# Side-chain swaps in a nanobody against a dinitrogenase iron-molybdenum cofactor protein

The nanobody covers a patch where several strands, the end of a helix and nearby loops meet on its target, a dinitrogenase iron-molybdenum cofactor protein from Spirochaetota. The surface mixes nonpolar side chains with acidic and basic ones.

Target sequence: MEQKKMKIAFPSNDRKHVEEHFGHAKEFVFCTLENGKVEATEYVTPPAHAPGVIPAFVHEQGASAIITGGMGGMAVDIFKGHGIDVILGATGTIEENLETFIKGDLESTGSVCDHSHDHG

Starting nanobody: QLQLVESGGGLVQPGGSLRLSCEASGFTVRIAVMYWYRQAPGKQRELVAFIKFLGIIDYADSVKGRFTISRDNAKNTVYLQMNSLRPEDTAIYYCAKRHVGGGKRYLYWGKGTPVTVSS

The two are predicted to dock like this:
Amino acid sequence: MEQKKMKIAFPSNDRKHVEEHFGHAKEFVFCTLENGKVEATEYVTPPAHAPGVIPAFVHEQGASAIITGGMGGMAVDIFKGHGIDVILGATGTIEENLETFIKGDLESTGSVCDHSHDHG
Amino acid sequence: QLQLVESGGGLVQPGGSLRLSCEASGFTVRIAVMYWYRQAPGKQRELVAFIKFLGIIDYADSVKGRFTISRDNAKNTVYLQMNSLRPEDTAIYYCAKRHVGGGKRYLYWGKGTPVTVSS
């Protein structure tokens, strides 16, 4: 059975730009795609940052992908364990990244960061 | 590094079936545009099928109803189920990924897996 909707998570401090670090973001923006269009946008305050808490939160919100600037290797593994695809190296606006993603042209280009504070 | 490793090709009689696999590494197939192409001896490489995120799929007219593209996201693998095979399906089958580098689109190719349909 083909999925008709996909929800994408973006860490953001201003509801407009993709943040470099998912673990320190003020909010998450969740965009639901259907038929190549954005059908819904939600803004949700994440729980307090602790090991594995943000990936679980993103999973509980129903997202299956996260787009951000950077992420530590442990956090990448945790997101993948929840079935959440990780796209790194993103810059610019959420809108720009969504347009590129919908076209099938968005590539993960960032390197995993080695952060002692990266709890997912 | 991107890698595409095709397998499952071989010799099969007309009317038979084969399932080709394309195991990917260095990217996630769930959110990529993935293709199967084939090249018969002396012919140009031609599109067989593609699959895009959200399960958007299409086929070349010559294989509709006989071939099915699918993927297993947990295994990061794309499949081509080939049924009711005919001698004209004989070709090297290639998996490909739409890739964007340096601001340009191109296809990143696997090495191919040969399929021979013959009595």

On the target, the strands supply K5, M6, L33, D85 and I87, and the helix supplies F101, I102 and K103. Loop residues include E2, S64, G83, G104, D105 and E107. Both chains are numbered sequentially, without an antibody numbering scheme.

All structures and binding outcomes here are computed, and none has been measured. Each step makes one or more swaps in the working design, the best nanobody so far.

## Step 1: R98S

Does R98S, in CDR3, enhance binding to the target? No, predicted binding falls sharply.

The binder's R98 forms a salt bridge with target D105 and a hydrogen bond to the backbone of target K103. With serine, no reliable bound arrangement emerges. A short, neutral side chain probably cannot replace either link, and R98 stays.

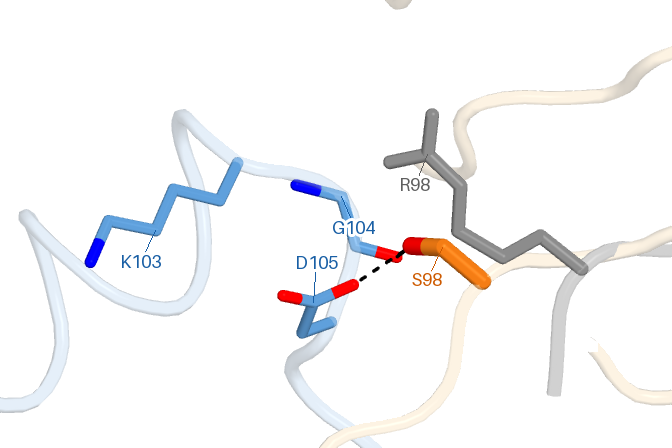
R98S beside target K103, G104 and D105, with the old side chain gray, the new one orange and target residues blue. Only one of the repeated predictions is pictured each time, with dashes for its possible hydrogen bonds; the discussion ignores those that don't recur across predictions.

## Step 2: T28S

After T28S, in CDR1, does binding go down? No, it is predicted to go up instead.

The binder's T28 rests against target D85, whereas serine hydrogen-bonds to it. Dropping the methyl group may let the hydroxyl turn toward the carboxylate. Although binder R30 loses its hydrogen bond to the backbone of target S64, T28S joins the working design.

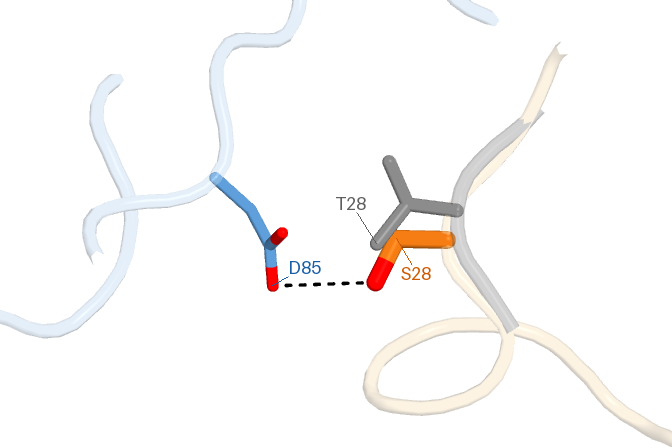
T28S beside target D85.

## Step 3: R30Y

True or false: R30Y, in CDR1, would cost the nanobody some binding? True, binding is lost in the prediction.

The binder's R30 touches target M6, hydrogen-bonds to the backbone of target G83 and forms a salt bridge with target D85. Tyrosine keeps only the M6 contact. This suggests that arginine's charged tip matters more than bulk here, and R30 is retained.

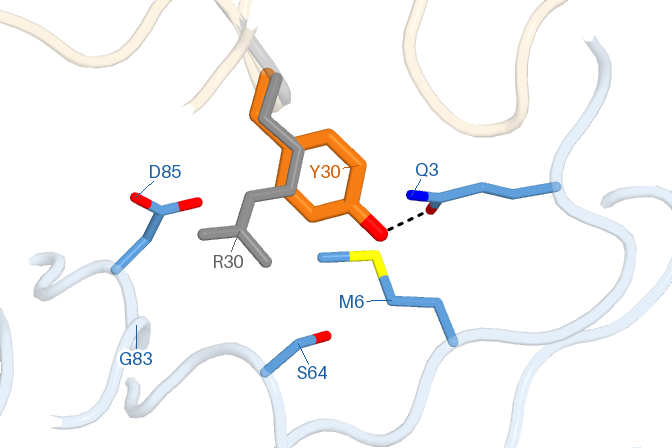
R30Y among target M6, S64, G83 and D85.

## Step 4: V100R

Does V100R, in CDR3, leave the target bound more firmly than the working design does? No, less firmly, as modelled.

Both valine and arginine lie against target D105 and hydrogen-bond through their backbone to target E107. Binder R30 even regains its bond to the backbone of target S64. The contacts do not explain the decline, but the added positive charge finds no salt bridge despite its acidic neighbors. V100 stays.

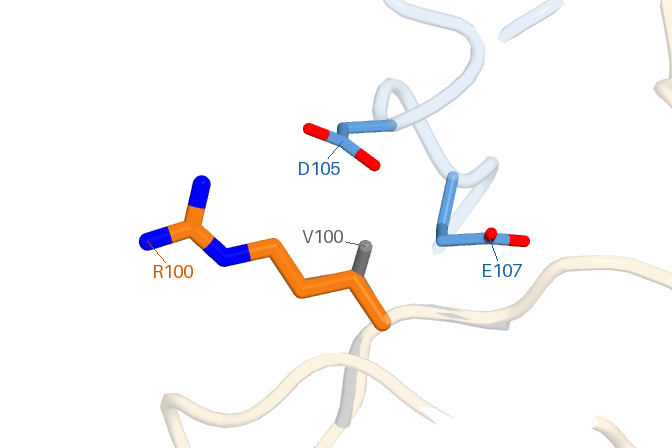
V100R beside target D105 and E107.

## Step 5: L54E

Does L54E, in CDR2, improve binding? No, it reduces predicted binding.

The binder's L54 nestles against target K5, M6, L33 and E34. Glutamate trades this packing for a hydrogen bond to the backbone of target G36, while binder R30 recovers its bond to target S64. These gains apparently cannot repay the loss of nonpolar contact, so leucine remains.

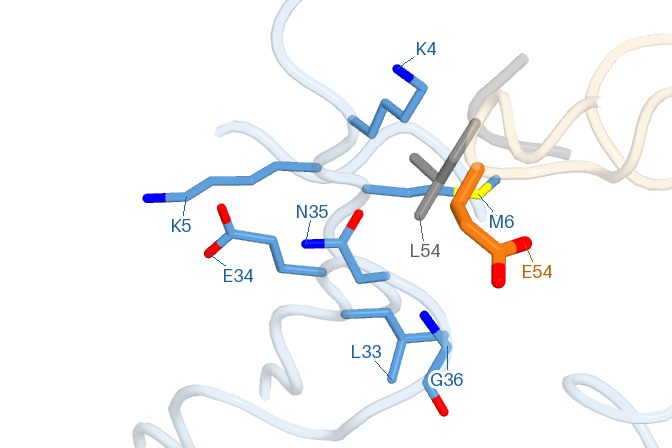
L54E among target K5, M6, L33, E34 and G36.

## Step 6: F53Y

Does binding drop after F53Y, in CDR2? Yes, it is predicted to drop steeply.

The binder's F53 sits against F101 and I102 of the target helix, but the tyrosine variant cannot be placed on the target with confidence. Tyrosine adds only a hydroxyl, which may be hard to accommodate on this nonpolar patch. The swap is set aside.

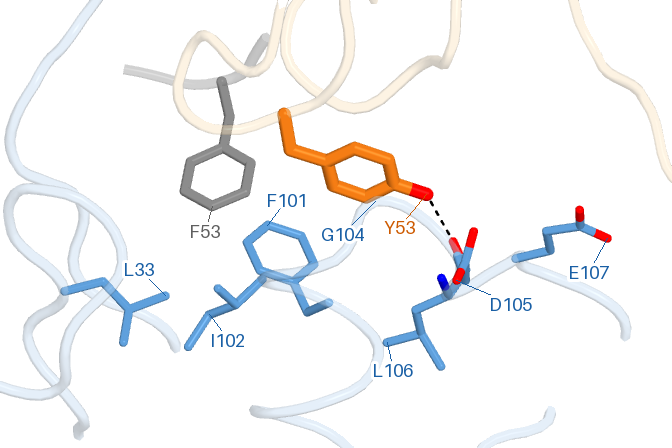
F53Y near target L33, F101, I102 and G104.

## Step 7: I31S+K52L

True or false: I31S+K52L, in CDR1 and CDR2, would weaken binding? True, and the predicted loss is large.

The binder's I31 covers target M6, D85, I87 and F101, while its K52 has no lasting contact. The variant has no dependable bound structure. Exchanging isoleucine's nonpolar bulk for a small polar group is a plausible cause, though the swaps are not tested separately. Neither is kept.

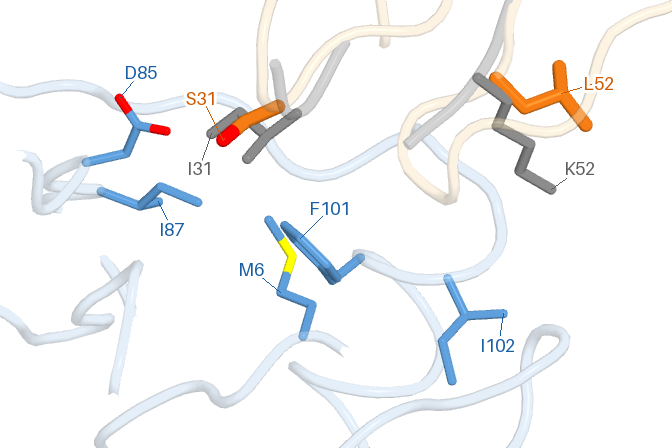
I31S+K52L laid onto the earlier design's pose, near target M6, D85, I87 and F101.

## Step 8: V33Q

Is the target held more firmly with V33Q, in CDR1? No, it is expected to be held far less firmly.

The binder's V33 only grazes target G104, yet with glutamine the nanobody's placement becomes uncertain. So light a contact does not explain the size of the loss, although a longer, polar side chain may lack room beside the target loop. V33 stays.

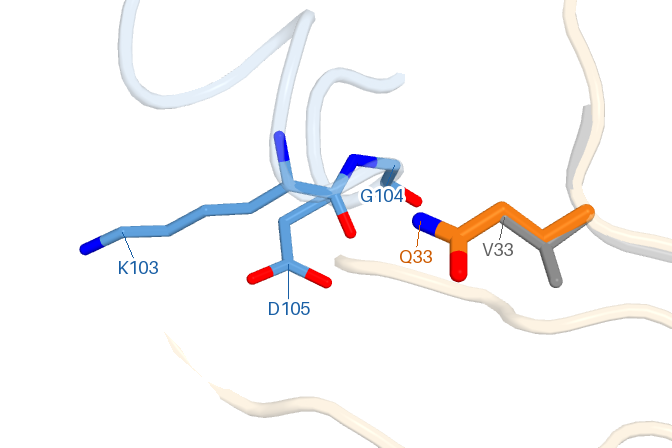
V33Q laid onto the earlier design's pose, beside target K103, G104 and D105.

## Step 9: H99L

Does H99L, in CDR3, enhance binding? Yes, it enhances predicted binding.

The binder's H99 leans on target E107. Leucine only brushes that residue, but binder V33 now settles against target G104. The benefit may therefore be indirect, with leucine letting the neighboring loop seat more closely. H99L joins T28S in the working design.

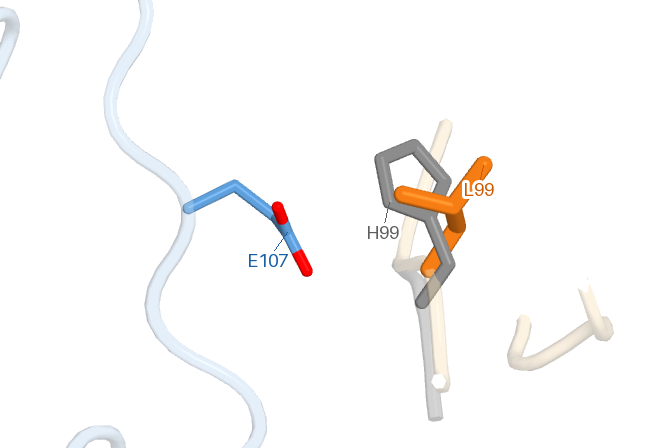
H99L beside target E107.

## Step 10: V100K+R105V

After V100K+R105V, both in CDR3, does binding go down? Yes, computed binding goes far down.

At binder position 100, lysine still touches target D105 but loses valine's backbone hydrogen bond to target E107. At binder position 105, valine makes no lasting contact, so arginine's salt bridge with target D105 disappears. Either loss could contribute, and both swaps are dropped.

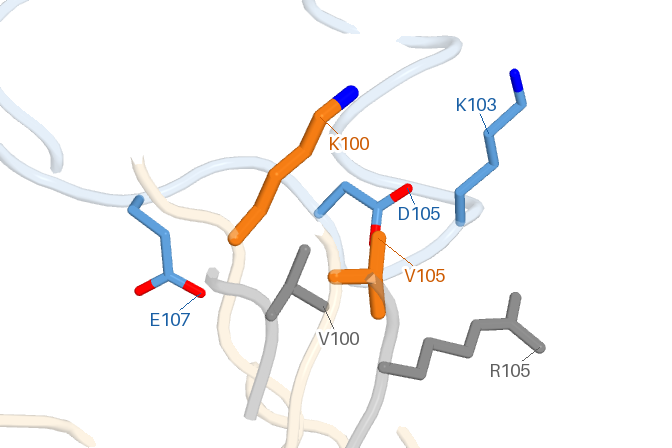
V100K+R105V near target K103, D105 and E107.

## Step 11: R30Y+L54T

True or false: R30Y+L54T would cost binding? True, predicted binding suffers heavily.

In the working design, R30 pairs with target D85 and hydrogen-bonds to the backbones of target S64 and G83, while binder L54 touches target K5. The variant yields no trustworthy complex. R30Y is already unfavorable alone in step 3, and a shorter, more polar residue at position 54 may compound the loss. Neither is carried forward.

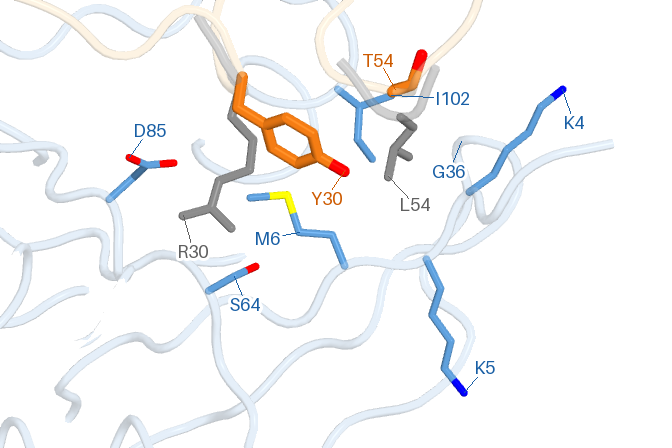
R30Y+L54T laid onto the earlier design's pose, near target K5, M6, S64 and D85.

## Step 12: S28D

Does S28D, in CDR1, leave the target more firmly bound? No, much less firmly, by prediction.

The binder's S28 hydrogen-bonds to target D85, and with aspartate no convincing bound arrangement remains. The swap exchanges a hydrogen-bond donor for a carboxylate next to another carboxylate, so charge repulsion is a likely cause. S28 stays.

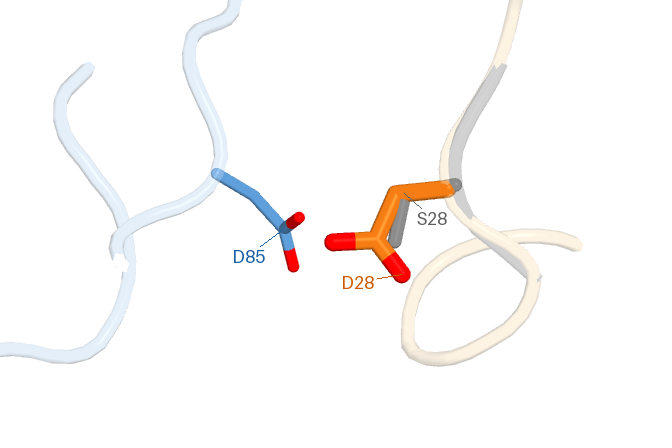
S28D laid onto the earlier design's pose, beside target D85.

## Step 13: F53I+G101R

Does F53I+G101R, in CDR2 and CDR3, strengthen binding? Yes, modelled binding is stronger.

The binder's F53 contacts target M6, L33, F101 and I102, of which isoleucine keeps F101 and I102. Binder position 101 has no persistent contact as either glycine or arginine. The nanobody shifts on the target, and its V100 gains packing against target E107. The new seating may account for the gain, but neither swap can take the credit alone. Both enter the working design.

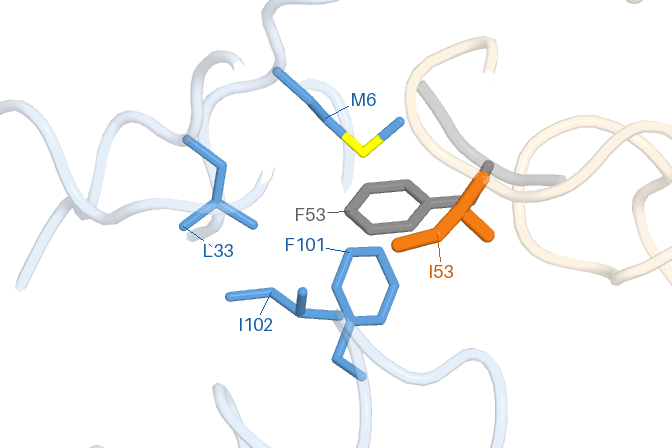
F53I among target M6, L33, F101 and I102.

## Step 14: I53W

Does binding decline after I53W? Yes, it is predicted to decline.

Tryptophan keeps isoleucine's contacts with target F101 and I102, hydrogen-bonds to their backbones and reaches target L33. Meanwhile, binder L54 loses its own contact with L33. The large ring may gain its contacts at its neighbor's expense, so a busier side chain need not make a better interface. I53 stays.

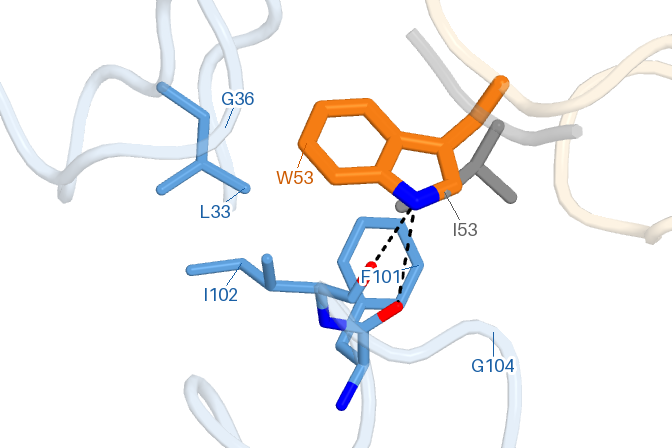
I53W near target L33, F101 and I102.

## Step 15: I51Y

True or false: I51Y, in CDR2, would give up some binding? False, predicted binding stays about the same.

The binder's I51 scarcely reaches target E2, while tyrosine lies against it and forms a hydrogen bond. Binder L54, however, loses contact with target K5. The changes may offset each other, or a bond near the target's chain end may be worth little. The working design keeps I51.

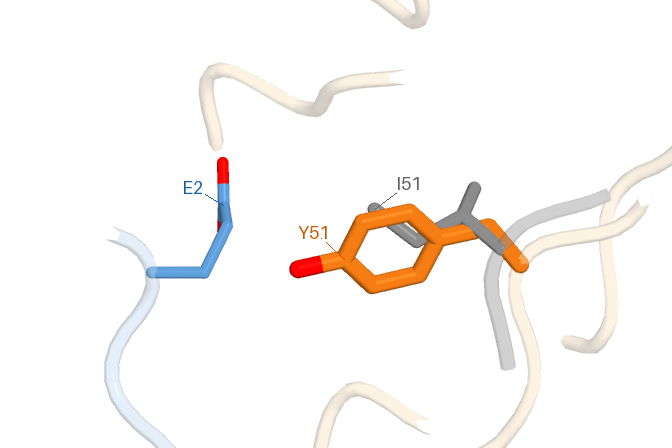
I51Y beside target E2.

## Step 16: R105Y

Is the target bound more firmly with R105Y, in CDR3? No, far less firmly, as computed.

The binder's R105 forms a salt bridge with target D105. Tyrosine touches and hydrogen-bonds to the same aspartate but carries no charge. Elsewhere, binder V100 loses its packing against target E107, and binder I51 gains contact with target E2. A neutral hydrogen bond appears to be a poor substitute for this charge pair, and R105 stays.

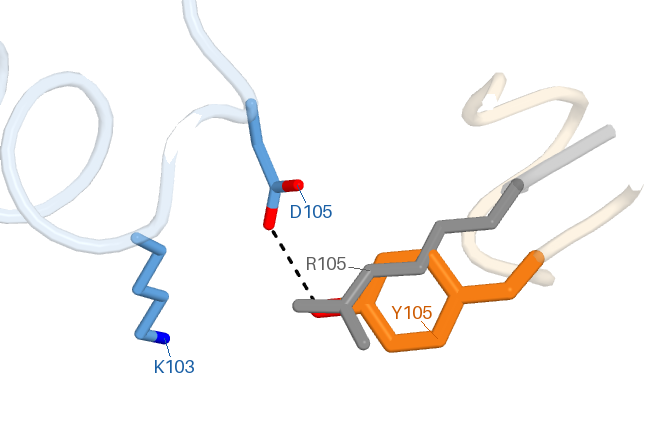
R105Y beside target K103 and D105.

## Step 17: L99Q+V100R

Does L99Q+V100R, in CDR3, enhance binding? No, it lowers predicted binding.

Glutamine at binder position 99 skims target E107, as leucine does. Arginine at binder position 100 keeps the contact with target D105 and the backbone bond to target E107, but loses valine's packing against E107. The result agrees with step 4, though glutamine's share is unknown. Neither swap is kept.

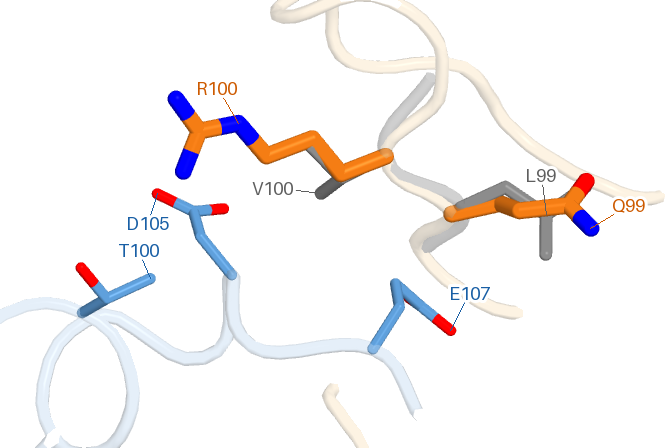
L99Q+V100R near target T100, D105 and E107.

## Step 18: I53Y

After I53Y, does binding go down? Yes, it is expected to go down.

Tyrosine meets target F101 and I102 as isoleucine does, and binder K52 gains a hydrogen bond to the backbone of target I102. These contacts do not explain the loss. Together with steps 6 and 14, the result suggests that large rings bearing polar groups fit poorly here. I53 remains.

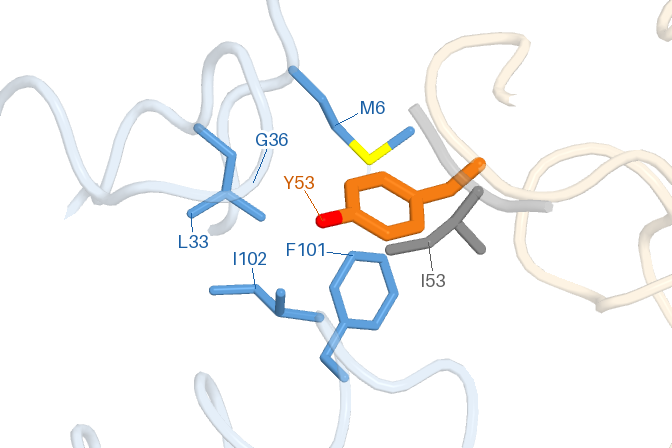
I53Y among target M6, L33, F101 and I102.

## The resulting design

The best design in the series carries T28S+F53I+H99L+G101R. Its predicted binding is far better than that of the starting nanobody, and its interface is modelled with confidence.

Final nanobody: QLQLVESGGGLVQPGGSLRLSCEASGFSVRIAVMYWYRQAPGKQRELVAFIKILGIIDYADSVKGRFTISRDNAKNTVYLQMNSLRPEDTAIYYCAKRLVRGGKRYLYWGKGTPVTVSS

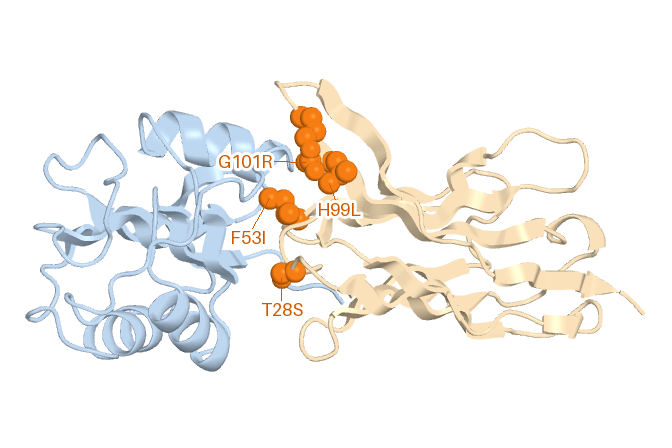
The whole final complex, with the target pale blue, the binder pale orange and side chains that differ from the start as orange spheres.

## What this target wants from a binder

The predictions favor well-placed positive charges facing the target's acidic residues. Binder R30 pairs with target D85, binder R98 and R105 pair with target D105, and every variant that replaces one of these arginines fares worse. Binder K97 and framework R71 also form salt bridges, with target E107 and E2 respectively, though neither position is varied. Beside target D85, binder position 28 does best with serine, a small hydrogen-bond donor.

On the nonpolar patch formed by target M6, L33, I87, F101 and I102, the predictions favor the binder's aliphatic I31, I53 and L54, although I31 is tested, and I53 introduced, only alongside another swap. Along the target loop from G104 to E107, they favor compact valines at binder positions 33 and 100, with leucine at 99.

In the binder, the predictions argue against acidic residues at 28 and 54, tyrosine or tryptophan at 53, glutamine at 33 and long basic side chains at 100. They also argue against trading a salt bridge or snug nonpolar packing for a new hydrogen bond.